# Tuning a minibinder against alkylmercury lyase

Alkylmercury lyase is a bacterial enzyme that breaks the carbon–mercury bond in organomercury compounds. The site considered here spans several helices and their adjoining loops, and it mixes aromatic and aliphatic side chains with some charged ones.

The target sequence is: MESDLDVTYATIMQEIVATGVAPHYAELAPRLGISPNEALNRIESILAITPGWMHPGTDYIASFPPFNNQPTAYRITVRGEQRWFAQCGFEALACSWMFPGEIVDINAPCLLGDDSLHLKMKDGELVLVDPETIVGYTRSRLGMEEPDQPFR

The starting design is a 92-residue minibinder: MKKTLLDVYEIAKKTKEEKEKELKEKYGDNEYLFGIIVFESMNGNIVAIIKAIRIPEDAKDKNEPVGLSIIVLEYDPDEDEPVREVTFENFR

Structure prediction before any mutation:
């Protein structure tokens, strides 16, 4: 039997990828054919291991890695639509896995100055960086060499 | 048996522990900050990213690291071995 958590996770993630926002558990429940309490319990179980969290004092999803359910300075654009946000830099990089075959544009603050940076990634691999002094590389299973990273 | 998000999270925690030990042996007994995220890609693979940052004892602002290591583990849930395993390190 496929895990009920796996089905629930996929449903939530598909909604985020399609719309830019995670569903509330009450919106999720009818889509899965389950009670609202069961939906909430499943969300809490998922968030314990991703890990993510809900808004303090509410049952709205706040962080569902690699995405943030609220606007942040880490803006993600795909196919000309800026709908997604990440909580931090490495979550922003991780967003490229969520849009198979697509170029994922990442705009983020540069913490070492007033500048911002712009990255383009595809399927977990860096395609473009601006400015070039901030360079990150991912080695694929195809054996590409890994240069020094200036993430400092 | 198929790997789950929990299975990969447990692997990531073990990987973090091994990496922390390795860093201490290589670069000394410094403070290291670790971050882990685990997620499932739209292709159904499960990805863990482990980040380690070295903060030297004399650094007053922990936002100014002197070393960085990132480990990416990507699993096809039906396979024992990761389909992608990549490590980036820059320690000075």

All the structures and binding effects described here are computed predictions, and none comes from a laboratory measurement.

In the starting model, the binder's first strand lies against the target, and its other strands add contacts around target Phe90, Ala94 and Trp97. Its first helix rests on target Tyr9 and Ile49. Each step mutates the running best and is compared with it.

## Step 1: I49S

With I49S, predicted binding to the target drops. Binder Ile49, on the second strand, sits against target Ala94. Serine is shorter and polar, so it probably leaves that nonpolar spot poorly covered. The variant has no reliable modelled placement, and the starting design remains the running best.

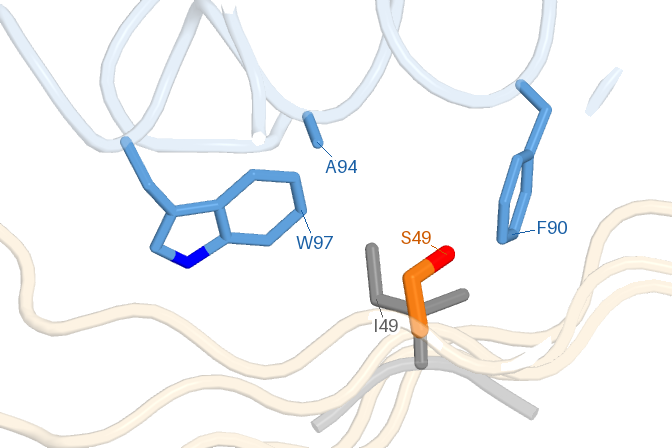
Binder mutation I49S beside target Phe90, Ala94 and Trp97, with the old side chain in gray, the new one in orange and target residues in blue. Only one of the repeated predictions is pictured each time, with dashes for its possible hydrogen bonds; a bond that most other predictions lack is treated as absent in the text.

## Step 2: S41I and F88K

The S41I and F88K pair is predicted to reduce affinity. Binder Ser41, on the first strand, touches target Trp97, while binder Phe88, on the fourth, only grazes target Tyr137. A branched isoleucine may crowd the tryptophan, but the variant's position is uncertain and either mutation could be responsible. Neither is kept.

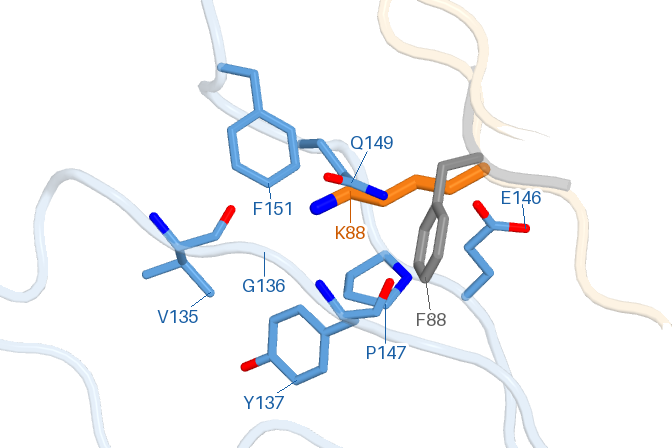
F88K, with the variant laid onto the earlier pose, near target residues including Tyr137, Pro147 and Gln149.

## Step 3: V38I

Swapping in V38I is expected to leave an about equally good binder. On the binder's first strand, Val38 rests against target Thr50, and their backbones share a hydrogen bond. Isoleucine preserves both interactions despite a shift in pose, as seems reasonable for a similar branched side chain. The running best keeps valine.

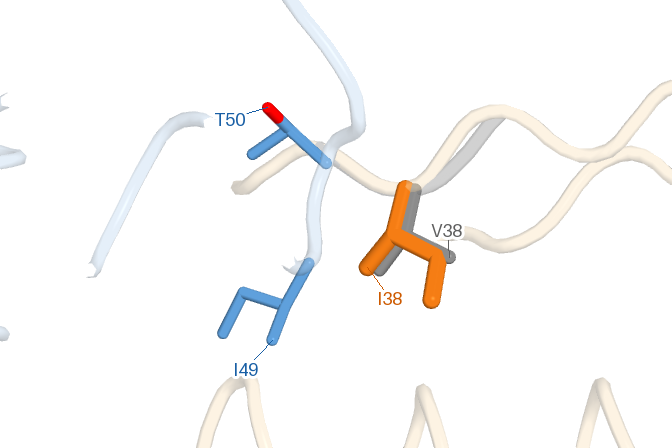
V38I next to target Ile49 and Thr50.

## Step 4: I37V and I49K

Given I37V and I49K, modelled binding falls. Binder Ile37, on the first strand, nestles against target Pro65, Phe90 and Glu91, and valine shortens its reach. Lysine at binder position 49 would bring a charge toward target Ala94. Either could be costly, though no dependable complex emerges to show how. Both are dropped.

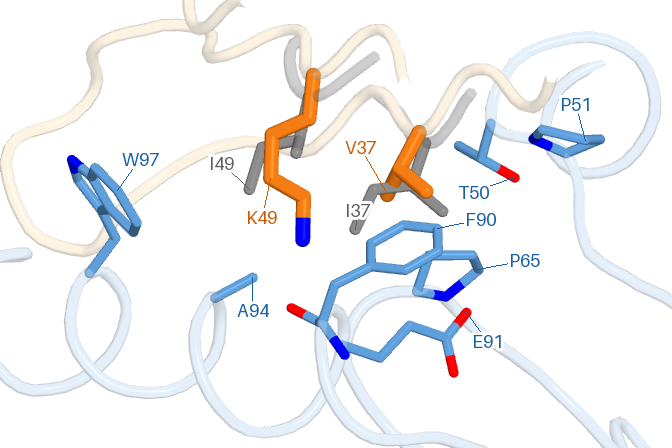
I37V and I49K, overlaid on the earlier pose, with target residues including Pro65, Phe90, Glu91 and Ala94.

## Step 5: F39S and N43Y

Together, F39S and N43Y are computed to lower affinity. Binder Phe39 reaches from the first strand to target Pro66, Ala94, Trp97 and Met98, and binder Asn43, in the following loop, meets target Pro100. Losing the phenyl ring is a plausible cause, but the tyrosine is not tested alone and the new contacts are uncertain. The running best stands.

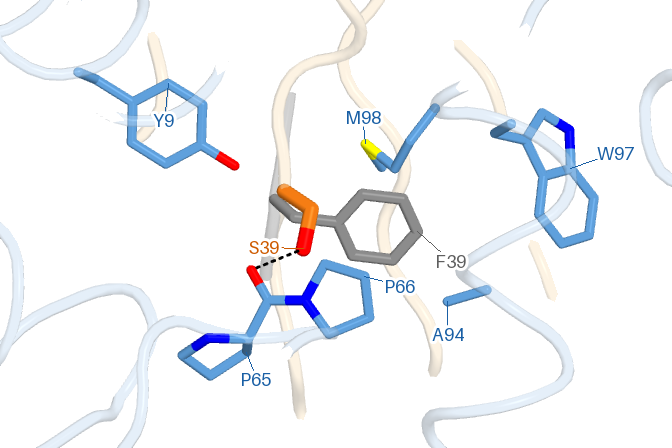
F39S among target Tyr9, Pro65, Pro66, Ala94, Trp97 and Met98.

## Step 6: R84W

Introducing R84W is predicted to make a weaker binder. Arg84, on the binder's fourth strand, hydrogen-bonds to the backbone of target Asp123. A rigid indole probably cannot reproduce the reach of that long, flexible donor. The variant cannot be placed with confidence, and arginine stays.

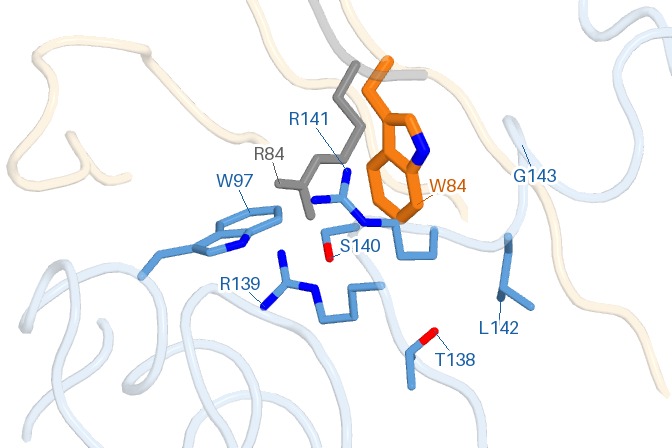
R84W with target Trp97 and the stretch from Thr138 to Gly143.

## Step 7: L6M and T87Y

With L6M and T87Y, predicted binding stays roughly level. In the binder's first helix, Met6 takes over leucine's nonpolar contact with target Ile49. Position 87, on the binder's fourth strand, has no lasting contact before or after. The pose moves and binder Phe88 meets target Arg141, without evident benefit. Neither mutation is carried forward.

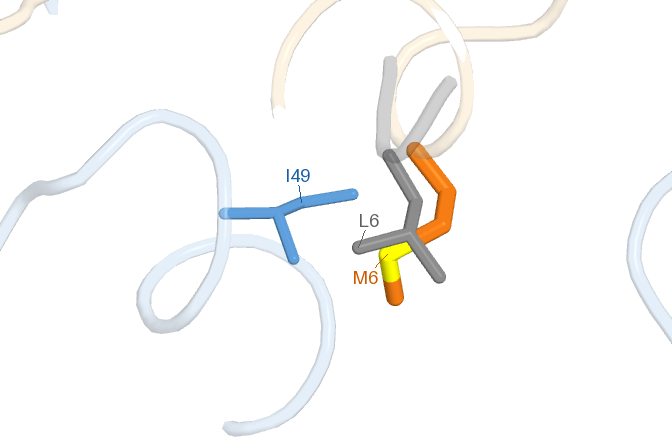
L6M beside target Ile49.

## Step 8: V47R

In the modelled complex, V47R is an affinity-reducing change. Binder Val47, on the second strand, lies against target Trp97. Arginine can stack on aromatic rings, but here its length and charge seem a poor substitute for compact nonpolar packing. No clear binding arrangement results, and the mutation is set aside.

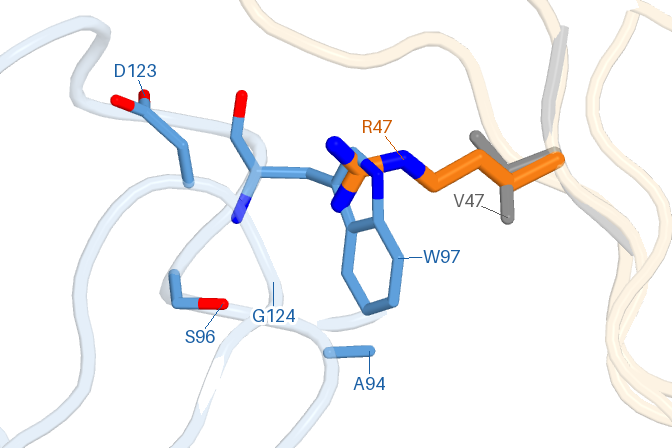
V47R, superimposed on the earlier pose, near target Ala94, Ser96, Trp97, Asp123 and Gly124.

## Step 9: L5Y and V66L

Swapping in L5Y and V66L is expected to weaken the binder. Its Leu5, in the first helix, touches target Tyr9 and Ile49, whereas its Val66, on the third strand, makes no consistent contact. Tyrosine might fit poorly, or leucine might disturb the binder's own fold. The uncertain structure cannot settle this, and both are discarded.

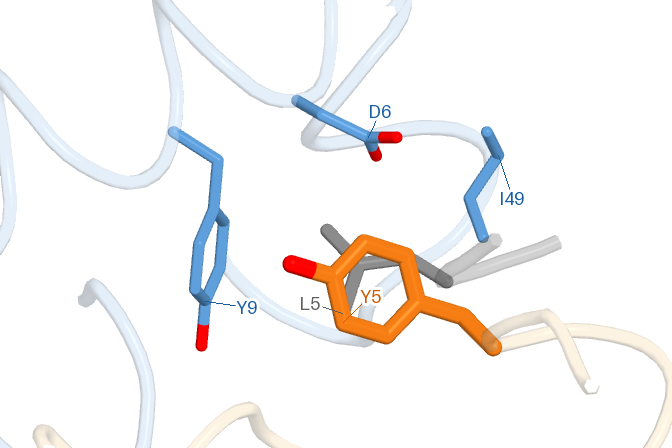
L5Y near target Asp6, Tyr9 and Ile49.

## Step 10: I37G and M42V

Computed binding declines with I37G and M42V. Glycine removes the binder side chain that meets target Pro65, Phe90 and Glu91, and it tends to destabilize strands. Valine shortens binder Met42, which extends from a loop to target Gln14, Val17, Met98 and Pro100. Both may sacrifice packing, although the variant's placement is unreliable. Neither is retained.

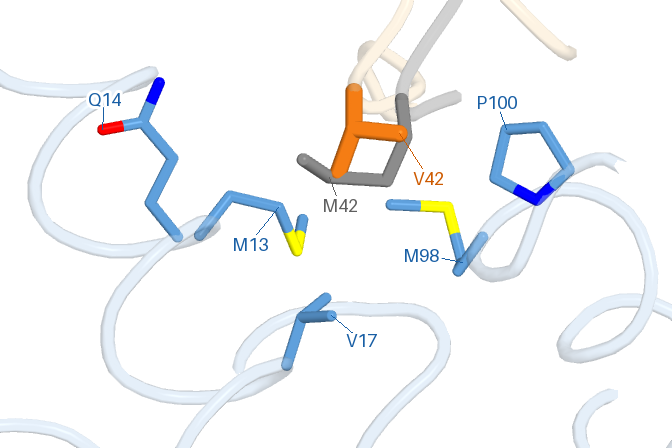
M42V with target Met13, Gln14, Val17, Met98 and Pro100.

## Step 11: F39W and R84E

The F39W and R84E variant has lower predicted affinity. Tryptophan may be too large for the space binder Phe39 fills beside target Ala94 and Met98. Glutamate cannot donate binder Arg84's hydrogen bond and would bring negative charge toward target Asp123. Without a trustworthy pose, both explanations remain open. The starting design is still the running best.

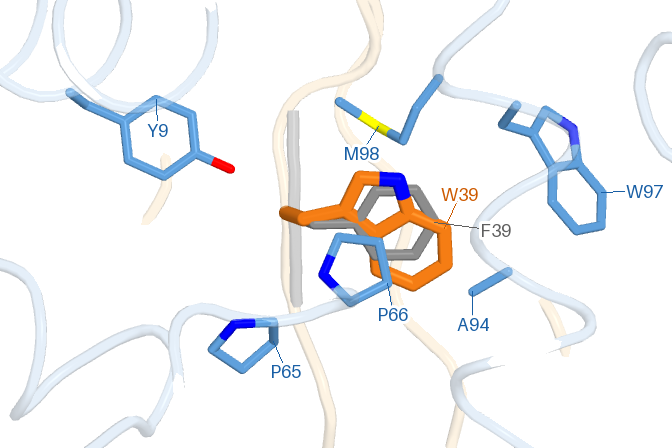
F39W among target Tyr9, Pro65, Pro66, Ala94, Trp97 and Met98.

## Step 12: V38T and V47I

Swapping in V38T and V47I is predicted to give a stronger binder. Binder Thr38 keeps the backbone pairing with target Thr50 and trades valine's packing for hydrogen bonding to the backbone of target Ile49 and Thr50. Binder Ile47 stays on target Trp97, where its extra carbon may cover the ring better. The contributions cannot be separated, and both mutations enter the running best.

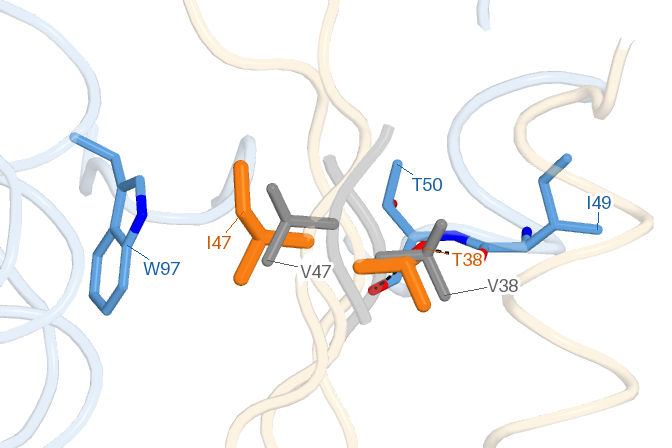
V38T and V47I with target Ile49, Thr50 and Trp97.

## Step 13: M42D and E85W

Given M42D and E85W, predicted binding drops sharply. Aspartate would put a short, charged group where binder Met42 meets the largely nonpolar patch of target Val17, Met98 and Pro100. That seems the likelier problem, since binder Glu85, on the fourth strand, has no persistent target contact. Still, the variant finds no convincing pose and tryptophan could contribute. Both are rejected.

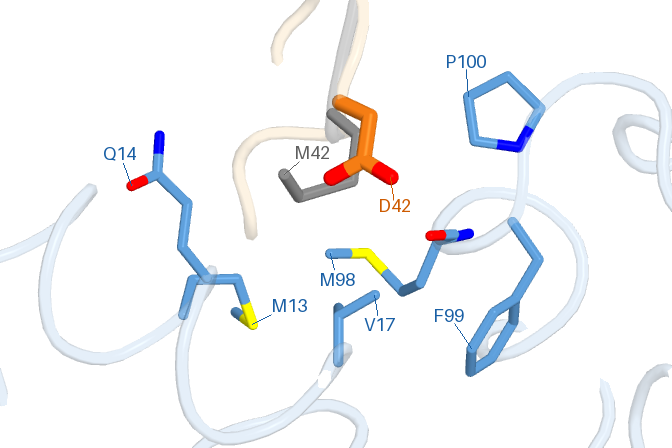
M42D, laid onto the earlier pose, near target residues including Val17, Met98 and Pro100.

## Step 14: E40Q

For the modelled complex, E40Q is an affinity-enhancing change. Like glutamate, glutamine at this first-strand binder position touches target Tyr9 and makes a backbone hydrogen bond with it. The pose adjusts, and binder Ser41 gains a hydrogen bond to the backbone of target Trp97. Removing the charge may also help, since binder Glu40 lies near target Asp6 in the starting model, though that proximity is not evident just before this step. Gln40 joins the running best.

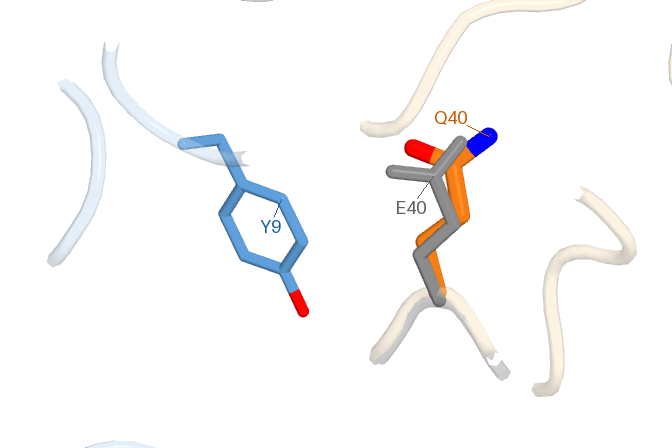
E40Q beside target Tyr9, with the old binder laid onto the new pose.

## Step 15: T38I and I49M

Introducing T38I and I49M is expected to strengthen the binder. Its Ile38 gives up threonine's extra hydrogen bonding for packing against target Thr50, with the backbone pairing intact. Binder Ile49 by now only brushes target Ala94 and Trp97, whereas Met49 settles against both and reaches target Phe90.

As the pose shifts, binder Thr4 and Leu5 engage target Asp6, and binder Ile37 regains target Phe90. Binder Leu5 leaves target Ile49, and binder Ile70 leaves target Phe90. Methionine's flexible reach is an appealing explanation, but it is not tested alone. Both mutations are carried forward.

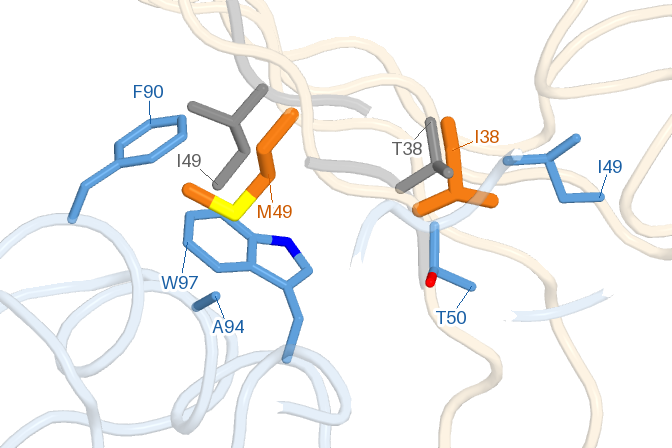
T38I and I49M with target Ile49, Thr50, Phe90, Ala94 and Trp97.

## Step 16: E74L

With E74L, computed binding falls. Binder Glu74, on the third strand, only skims target Trp97, and leucine makes fuller contact. The binder also moves, picking up contacts with target Pro65 and Met13 and meeting target Phe90 through its Ile70 instead of its Ile37. Binder Leu5 loses its hydrogen bond to target Asp6, and binder Leu6 parts from target Ile49. Those losses may outweigh the gains. Glutamate stays.

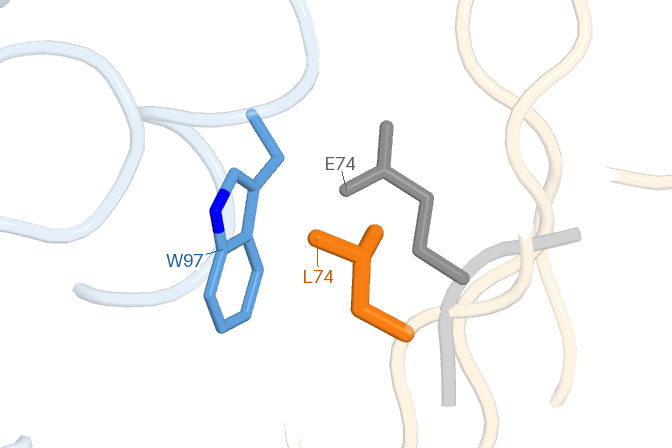
E74L beside target Trp97.

## Step 17: S41M and K51V

The S41M and K51V pair is predicted to reduce affinity. Binder Met41 lies against target Trp97 but loses serine's hydrogen bond to that backbone and its contact with target Met98. On the second strand, binder Val51 still touches target Phe90 and removes a positive charge near target Arg152.

In the shifted pose, binder Leu68 and Ile70 replace Ile37 against target Phe90, and binder Thr4 and Leu5 lose interactions with target Asp6. The lost hydrogen bonds may cost more than the charge relief returns. Neither mutation is kept.

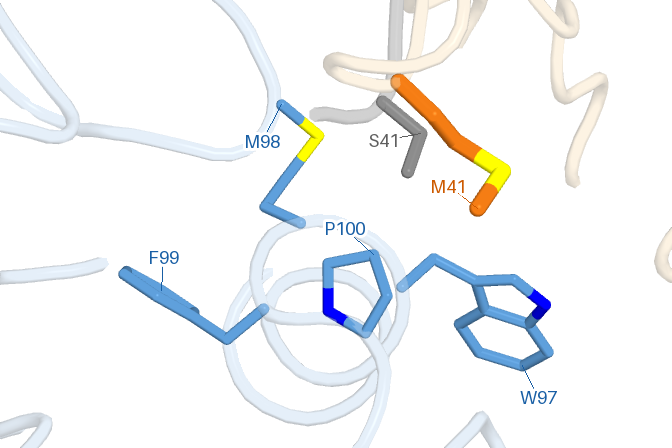
S41M with target Trp97, Met98, Phe99 and Pro100.

## Step 18: M42F and V72M

Swapping in M42F and V72M is predicted to leave a much weaker binder. Its Phe42 touches target Gln14 and Pro100, giving up methionine's packing with target Val17 and Met98 and the backbone hydrogen bond to Met98. On the third strand, binder Met72 keeps target Trp97 and adds Ala94.

The pose changes, and other contacts form on target Phe90 and Trp97, but binder Ile37, Ile38 and Met49 each lose some packing. The rigid ring may misalign the loop, or Met72 may compete with Met49 for target Ala94. The running best is unchanged.

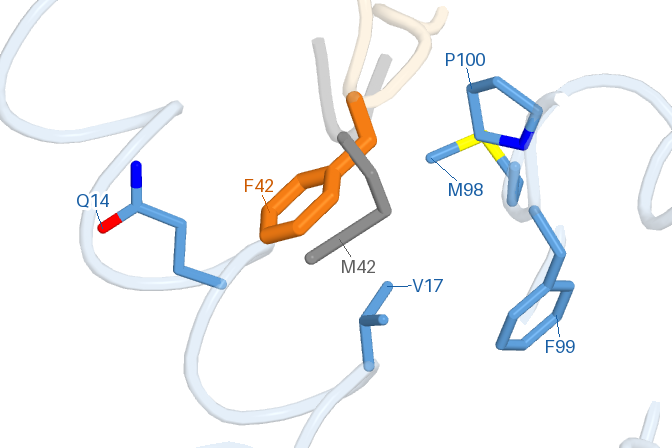
M42F near target Gln14, Val17, Met98, Phe99 and Pro100.

## The resulting design

The overall best comes from step 15 and differs from the start by V38I, E40Q, V47I and I49M. It is predicted to bind far better than the starting design, and its interface is modelled with confidence.

Its sequence is: MKKTLLDVYEIAKKTKEEKEKELKEKYGDNEYLFGIIIFQSMNGNIIAMIKAIRIPEDAKDKNEPVGLSIIVLEYDPDEDEPVREVTFENFR

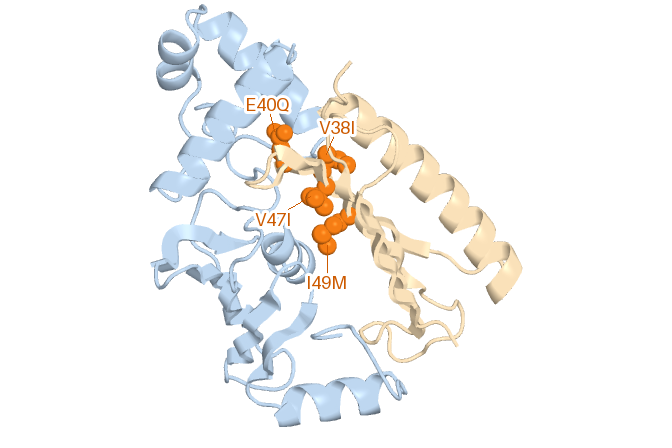
The whole final complex, with the target in pale blue, the binder in pale orange and side chains that differ from the start as orange spheres.

## What this target wants from a binder

The predictions favor well-fitted nonpolar coverage of target Phe90, Ala94, Trp97 and Met98. The binder supplies it with branched aliphatic side chains at Ile37, Ile47 and Val72, a phenyl ring at Phe39, and flexible methionines at positions 42 and 49.

They also favor hydrogen bonds around that patch. Binder position 38 pairs with the backbone of target Thr50 whether it holds valine, threonine or isoleucine. The binder's small Ser41 and long Arg84 reach the target backbone at Trp97 and Asp123, respectively, and neutral glutamine is preferred to glutamate at binder position 40. The first helix adds aliphatic contacts with target Tyr9 and Ile49.

The clearest things to avoid in the binder, each tested alone, are serine at 49, arginine at 47, tryptophan at 84 and leucine at 74. Paired mutations suggest further caution about shrinking Ile37, replacing Phe39 or enlarging Ser41, and both of the largest predicted losses involve replacing Met42. Extra hydrophobic contact is not enough by itself: the predictions favor it where the backbone hydrogen bonds and the first strand's packing survive.